# A minibinder for a TonB C-terminal domain-containing protein from Devosia

Target sequence: MTRLAPLTALAIVALLSPGAEAQEVSQVELEAFVEQVKSCWTIAPADIGSGRSVKLRVALALDGAVTDASVIDPDKSEAAQRLATGAIRAVERCAPYSFSAESYDVWKTLEVDLQP

Starting binder sequence: DLSGYGMIFVRVLDPSRPKENGKEQYRDYYFFFPLDPNRPLFVVPENISAEEAKEKFKEYLAQ

Computed backbone of the complex, before any changes:
């Protein structure tokens, strides 16, 4: 009669599951981020259907606070600058954003393109 | 015709893909929404072009 306890088997099973980590951001988390930005985004009527867009680099702290929001390849036109200002304001106003801390290296910097 | 709809694109790092030529790999997501906020986002498959994403959204609207 062997006393190779079940507790030993449980410990081995726990050690055999090291690689199944959620280091990527889920689509659900990205949907929540986008919905939150959208809820704070005031879109000027002149921008609707204009074809204008703004590309932002958004930096986030681990708690989801916005630490930086800057325009990538800014367009110099007055209409584009107003769109960019409104987009930055939307992203900053609705912070903080909720993401899993385990995937922070993925979502600490986001590229976001906004086209009304 | 996508009049009356906005789009938000998000690019995130893809940690499941190895670097290619020393460059990180990314996932691209397109979210379409009516400019009236009453409807949920429509999400297209990741890592397709903007043109393909718009076509997928037009197919969804035609349903």
């Amino acid at each position: 009669m062997t006393r190779l306890a079940p507790l030993t088997a449980l410990a081995i099973v726990a050690l055999l599951s090291p690689g199944a980590e959620a280091q990527e951001v889920s689509q659900v988390e990205l949907e929540a981020f986008v919905e939150q930005v959208k809820s704070c985004w005031t879109i000027a009527p002149a921008d609707i259907g204009s074809g204008r867009s703004v590309k932002l680099r958004v930096a986030l702290a681990l708690d989801g606070a916005v630490t930086d929001a800057s325009v990538i390849d800014p367009d110099k036109s007055e209409a584009a600058q107003r769109l960019a200002t409104g987009a930055i304001r939307a992203v900053e106003r609705c912070a903080p954003y909720s993401f899993s801390a385990e995937s922070y290296d993925v979502w600490k910097t986001l590229e976001v393109d906004l086209q009304p | 015709d996508l009049s009356g709809y906005g789009m938000i694109f998000v690019r995130v790092l893809d940690p499941s893909r190895p670097k290619e030529n020393g460059k990180e790999q990314y996932r691209d997501y397109y979210f379409f929404f009516p400019l009236d906020p009453n409807r949920p986002l429509f999400v297209v498959p990741e890592n397709i072009s903007a043109e393909e994403a718009k076509e997928k959204f037009k197919e969804y609207l035609a349903q």

All complexes described here were modeled, and every binding outcome is a prediction from those models rather than a measurement.

## Trial 1: Glu24→Pro

The binder mutation Glu24→Pro was predicted to leave binding essentially unchanged. Neither glutamate nor proline made a lasting contact with the target from this loop position, which seemed to tolerate both the lost charge and a stiffer backbone. The starting sequence remained the working design.

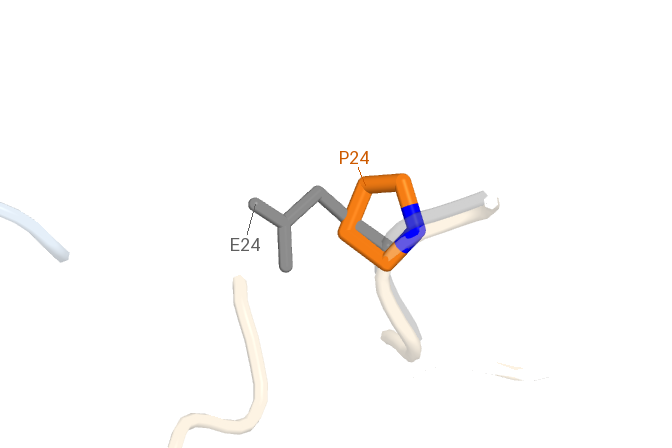
Glu24→Pro, with no target residue near enough to draw; close-ups show the old side chain in gray, the new one in orange and target residues in blue. Dashes in these pictures mark polar contacts in a single prediction; only those that persist from model to model count as bonds in the text.

## Trial 2: Lys54→Thr

Lys54→Thr, in the binder's helix, made no appreciable difference to predicted stability and was not kept. The lysine had only grazed target Gln115, and the shorter threonine had no persistent partner, so there was apparently little to lose.

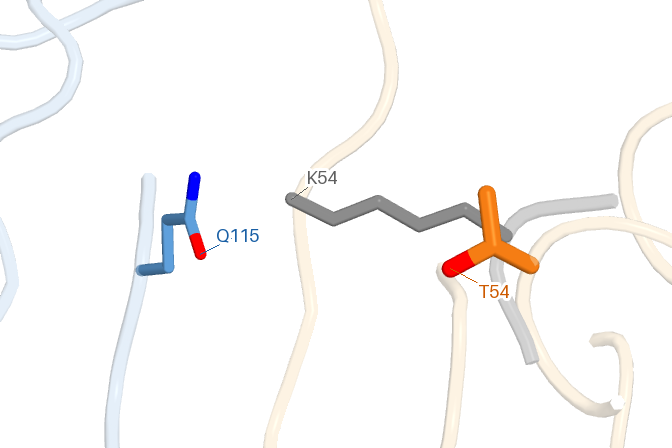
Lys54→Thr beside target Gln115.

## Trial 3: Val12→Ile

With Val12→Ile, predicted binding stayed about the same. On the binder's first strand, valine already sat against target Leu30, Val106 and Leu110. Isoleucine retained these and also reached Val25 and Trp107. This hydrophobic patch evidently had room for a larger branched side chain but did not reward it, and valine stayed.

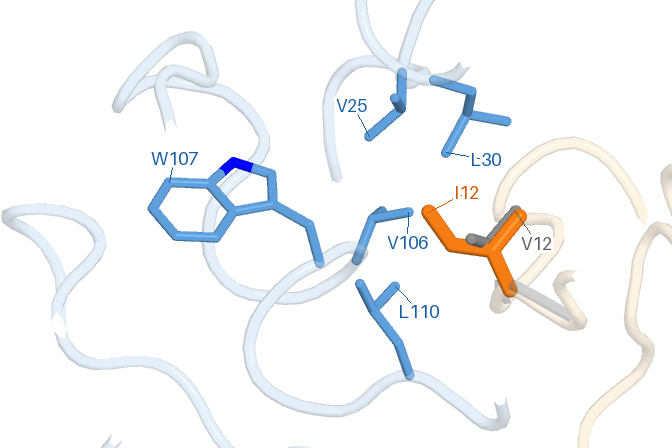
Val12→Ile among target Val25, Leu30, Val106, Trp107 and Leu110.

## Trial 4: Ile8→His

Ile8→His was predicted to destabilize the complex and was discarded. Isoleucine, on the first strand, had nestled against target Val34, Trp41 and Leu114. Histidine held on to Leu114 but otherwise shifted to Lys38 and Gln115, hydrogen bonding to the former and to the backbone of the latter. Next door, binder Met7 lost its backbone pairing with Gln115, though a different hydrogen bond formed. The new polar contacts probably could not make up for a poorer hydrophobic fit.

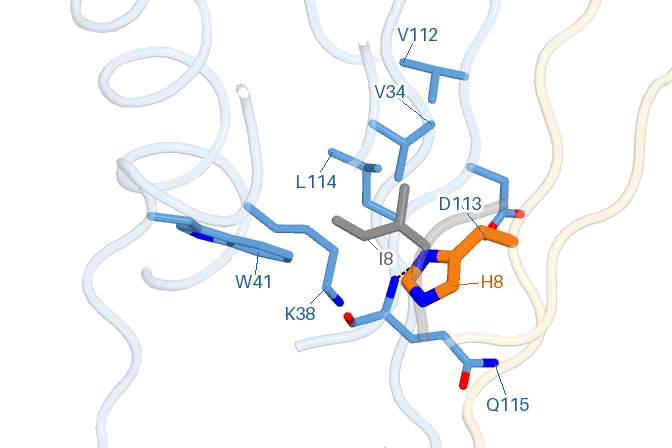
Ile8→His with target residues including Val34, Lys38, Trp41, Leu114 and Gln115.

## Trial 5: Leu13→Asp

The complex was predicted to be about as stable with Leu13→Asp as without it. Leucine, at the end of the first strand, had rested on target Val106, which aspartate merely brushed. Binder Val12 also lost touch with target Leu30, and binder Pro15 with target Glu24. This end of the interface seemed forgiving, but the mutation offered no gain and was dropped.

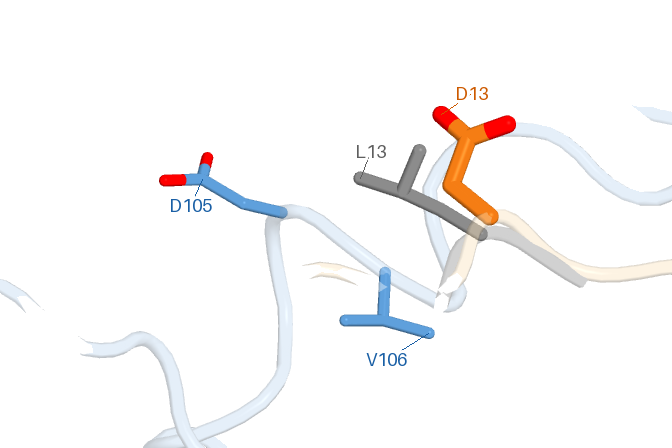
Leu13→Asp near target Asp105 and Val106.

## Trial 6: Arg27→Leu

Arg27→Leu had no clear effect on predicted binding and was not adopted. The arginine, on the binder's second strand, had formed a salt bridge with target Glu24, while leucine found no regular partner. The ion pair may have been worth little, as is common when water competes for both charges.

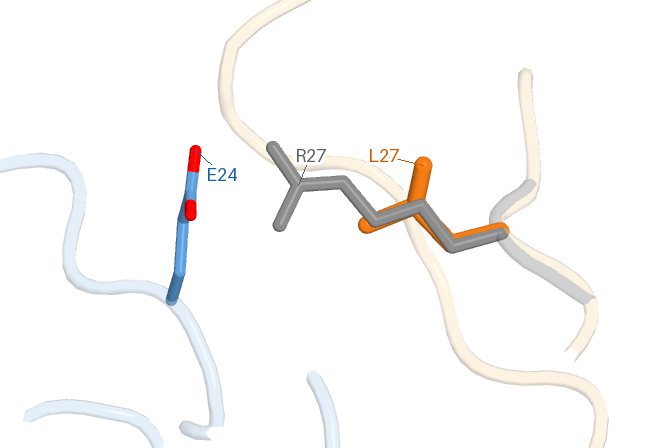
Arg27→Leu opposite target Glu24.

## Trial 7: Tyr5→Lys

The binder carrying Tyr5→Lys was predicted to bind more weakly, so tyrosine stayed. Both side chains only skimmed target Pro116 from the start of the first strand, although binder Leu41 did lose contact with target Glu31. The local contacts did not explain the result; the aromatic ring may have supported the binder's own fold.

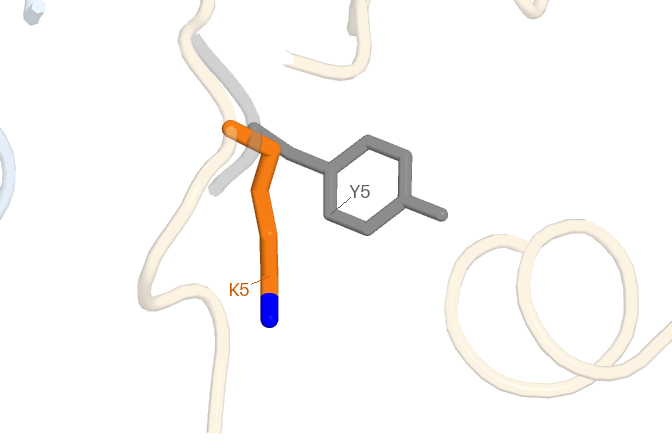
Tyr5→Lys, with no target residue close enough to show.

## Trial 8: Pro40→Ser

Predicted stability held level with Pro40→Ser. Neither residue consistently engaged the target from this binder loop, and a new contact between binder Pro45 and target Gln27 brought no evident benefit. The working design kept its proline.

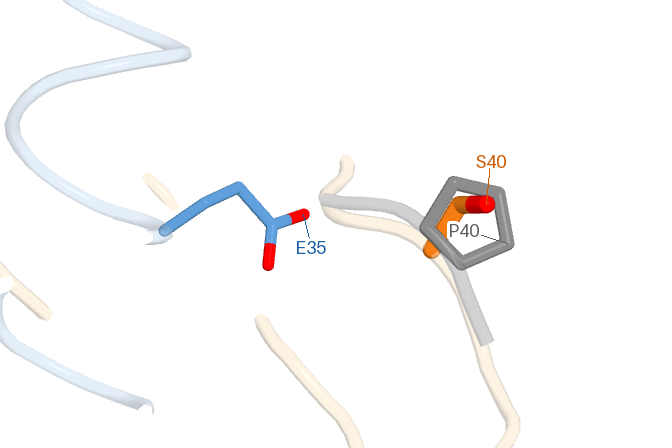
Pro40→Ser near target Glu35.

## Trial 9: Arg27→Met

Arg27→Met left the binding prediction much as it was and was set aside. Like leucine, methionine gave up the salt bridge to target Glu24 without replacing it, while farther away binder Lys54 gained a hydrogen bond to target Gln115. Taken together, the two substitutions suggested that this salt bridge was dispensable.

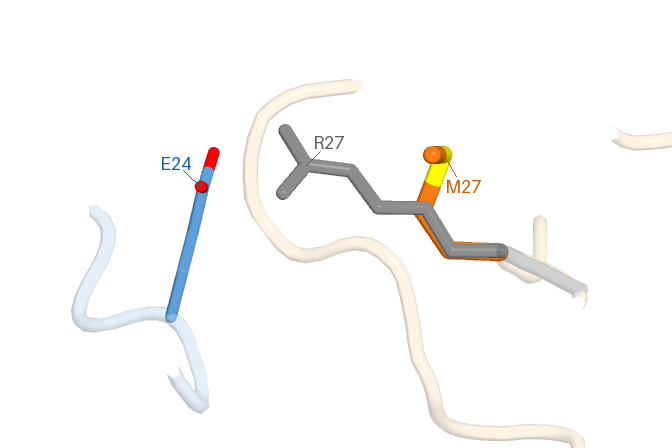
Arg27→Met opposite target Glu24.

## Trial 10: Arg11→Ala

Weaker binding was predicted for Arg11→Ala, and the arginine was retained. From the first strand, it had paired backbone to backbone with target Glu111 and also laid its side chain against that residue. Alanine preserved only the backbone hydrogen bonding. Losing a long, positive side chain beside the glutamate was a plausible cause, though contacts from binder Met7 and Leu41 also lapsed.

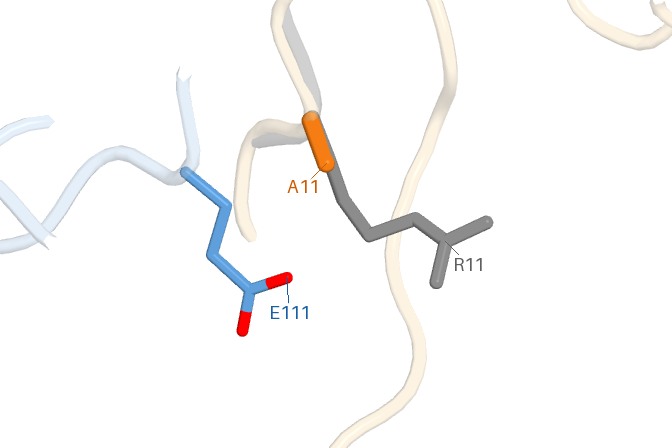
Arg11→Ala across from target Glu111.

## Trial 11: Leu35→Arg

Leu35→Arg was predicted to stabilize the complex and entered the working design. In the loop after the binder's second strand, leucine had leaned on target Ile48, and arginine did the same. No new contact accounted for the gain, and binder Leu41 even lost target Glu31. Arginine may have suited a partly exposed site, offering its aliphatic stem to the isoleucine and its charge to water.

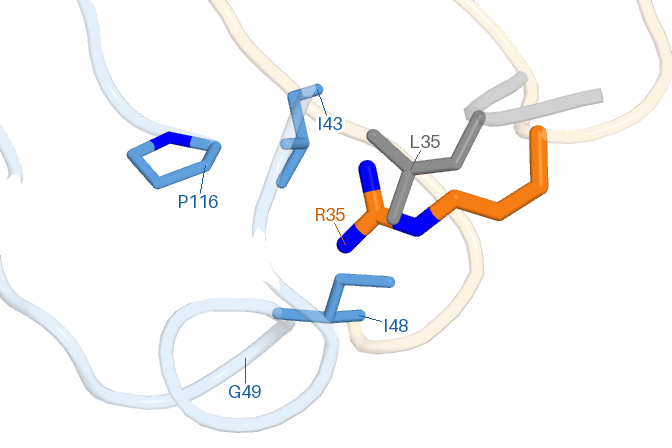
Leu35→Arg with target Ile43, Ile48, Gly49 and Pro116.

## Trial 12: Gly6→Val

Adding Gly6→Val gave a binder predicted to bind more tightly, and it became the working design. Glycine, on the first strand, had made only glancing contact with target Gln115 and Pro116. Valine fitted against Lys38, Trp41 and Pro116, and binder Phe33 picked up target Val34 and Glu35. The branched side chain probably filled a vacant space, and valine also favors strand geometry far more than glycine does.

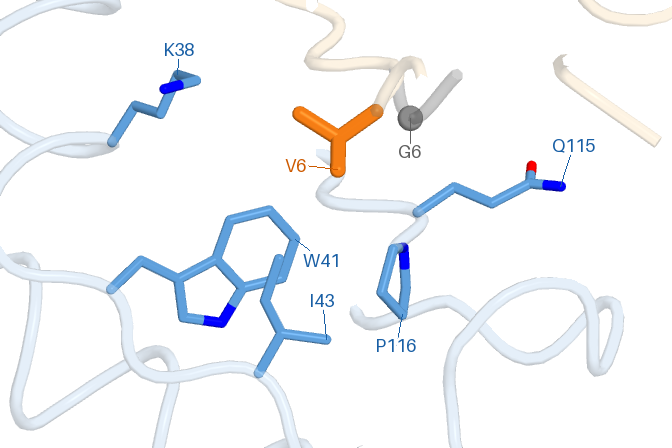
Gly6→Val with target Lys38, Trp41, Ile43, Gln115 and Pro116.

## Trial 13: Tyr60→Phe

A more stable complex was predicted for Tyr60→Phe, which was carried forward. Neither ring made sustained contact with the target from this position in the binder's helix, though binder Leu2 now reached target Gln115. Any benefit was presumably indirect, perhaps because removing the hydroxyl let the helix settle better against the rest of the binder.

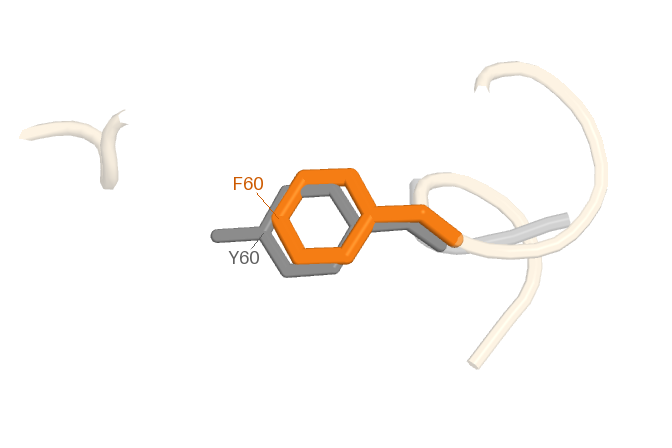
Tyr60→Phe, too far from the target for any of its residues to be drawn.

## Trial 14: Arg11→Phe

Arg11→Phe was predicted to destabilize the complex severely and was rejected. Phenylalanine kept both the backbone pairing and the side-chain contact with target Glu111, and added Asp113. Elsewhere, binder Leu2 and Lys54 lost their hold on target Gln115. Bulk alone evidently could not replace arginine, probably because a neutral ring was a poor partner for these acidic residues.

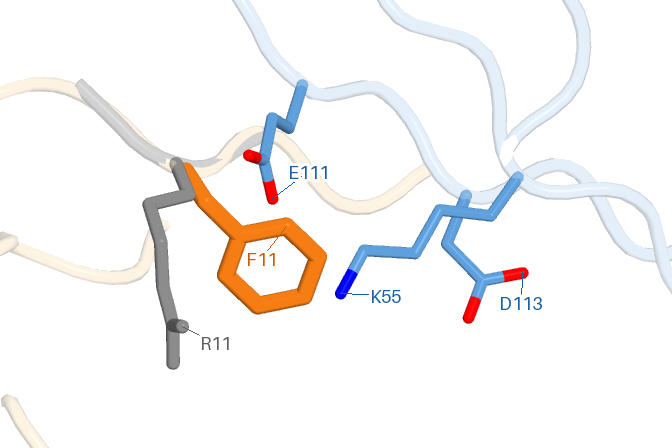
Arg11→Phe with target Lys55, Glu111 and Asp113.

## Trial 15: Ile8→Val

Trimming the side chain with Ile8→Val produced a binder predicted to bind more weakly. Valine still met target Val34 and Leu114 but fell short of Trp41, and binder Val6 lost target Lys38 and Trp41 too. Along with the histidine result, this suggested that the site needed both the hydrophobic character and the reach of isoleucine, which stayed in the working design.

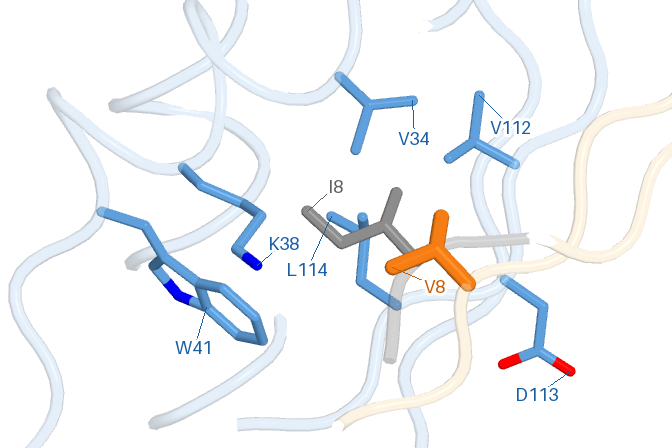
Ile8→Val with target residues including Val34, Lys38, Trp41 and Leu114.

## Trial 16: Arg11→Asn

For Arg11→Asn, the prediction was much weaker binding, and arginine again stayed. Asparagine maintained the backbone pairing with target Glu111 but not the side-chain contact, and binder Ile8 slipped off target Trp41. Small, aromatic and polar replacements had now all fared worse. Each lacked a positive charge, pointing to electrostatic attraction to this acidic strand, although no salt bridge was identified.

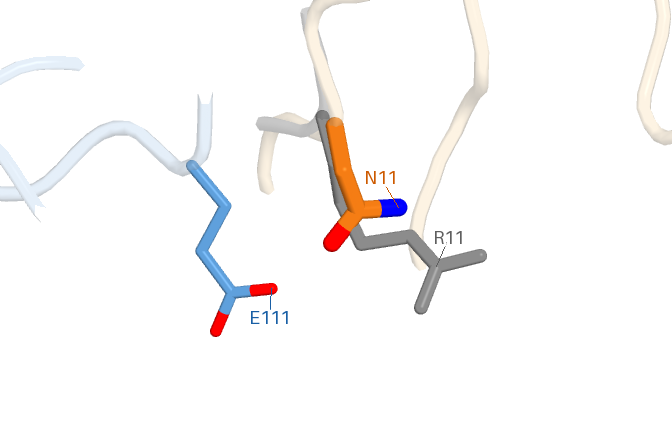
Arg11→Asn across from target Glu111.

## Trial 17: Pro37→Ala

Pro37→Ala was predicted to stabilize the complex and joined the working design. Proline had made no lasting target contact from this loop, whereas the backbones of binder Ala37 and Arg35 now both hydrogen bonded to target Lys38. Binder Ile8 exchanged target Trp41 and Leu114 for Lys38, and binder Val10 gained target Phe33. Removing the proline ring probably freed the loop to turn its backbone toward the lysine.

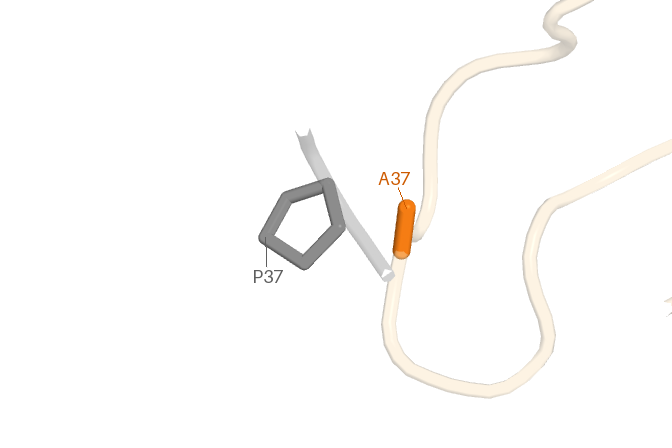
Pro37→Ala, with no target residue within drawing range.

## Trial 18: Phe31→Met

With Phe31→Met, the binder was predicted to bind far more weakly, and the mutation was abandoned. From the second strand, phenylalanine had covered Leu30, Glu31 and Val34 on a target helix; methionine missed Val34. Binder Val6 also lost target Lys38 and Trp41, and binder Met7 its backbone pairing with target Gln115. The broad, rigid ring may have seated the whole sheet in a way that a flexible chain could not.

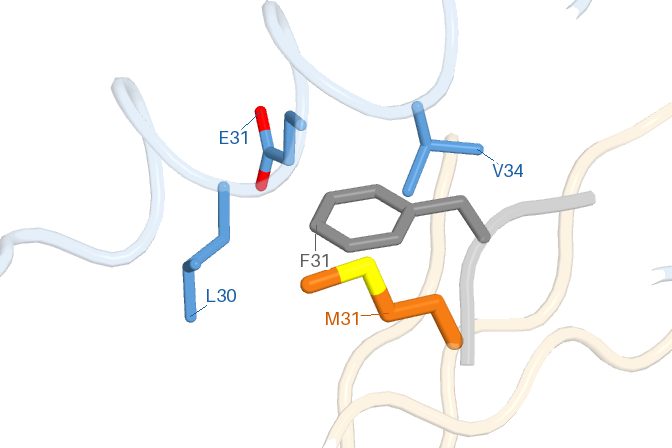
Phe31→Met against target Leu30, Glu31 and Val34.

## The final design

The best design came from trial 17 and combined Gly6→Val, Leu35→Arg, Pro37→Ala and Tyr60→Phe. It was predicted to bind much more tightly than the starting binder, with a confidently modeled interface.

Final binder sequence: DLSGYVMIFVRVLDPSRPKENGKEQYRDYYFFFPRDANRPLFVVPENISAEEAKEKFKEFLAQ

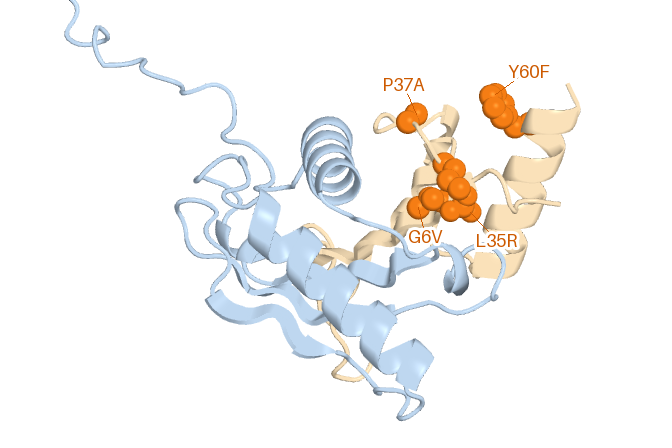
The final complex, with the target in pale blue, the binder in pale orange and the mutated side chains as orange spheres.

## What this target wants from a binder

The predictions favored a binder strand that paired, through the backbones of Met7, Phe9 and Arg11, with target Gln115, Asp113 and Glu111. The intervening side chains were hydrophobic: Val6 against target Trp41 and Pro116, Ile8 against Val34 and Lys38, Val10 against Phe33, and valine or isoleucine at 12 against Leu30, Val106 and Leu110. On the second strand, binder Tyr29, Phe31 and Phe33 covered the target helix, though only Phe31 was tested.

Beyond the strands, the models preferred arginine at binder position 35 beside target Ile48, alanine at 37 in a loop whose backbone met target Lys38, and phenylalanine at 60 away from the interface. Binder positions 13, 24, 27, 40 and 54 tolerated the substitutions tried without gaining from them.

The changes to avoid, on these predictions, were removing the positive side chain at binder position 11, replacing the ring at 31 with a flexible chain, making position 8 shorter or polar, and putting lysine at 5.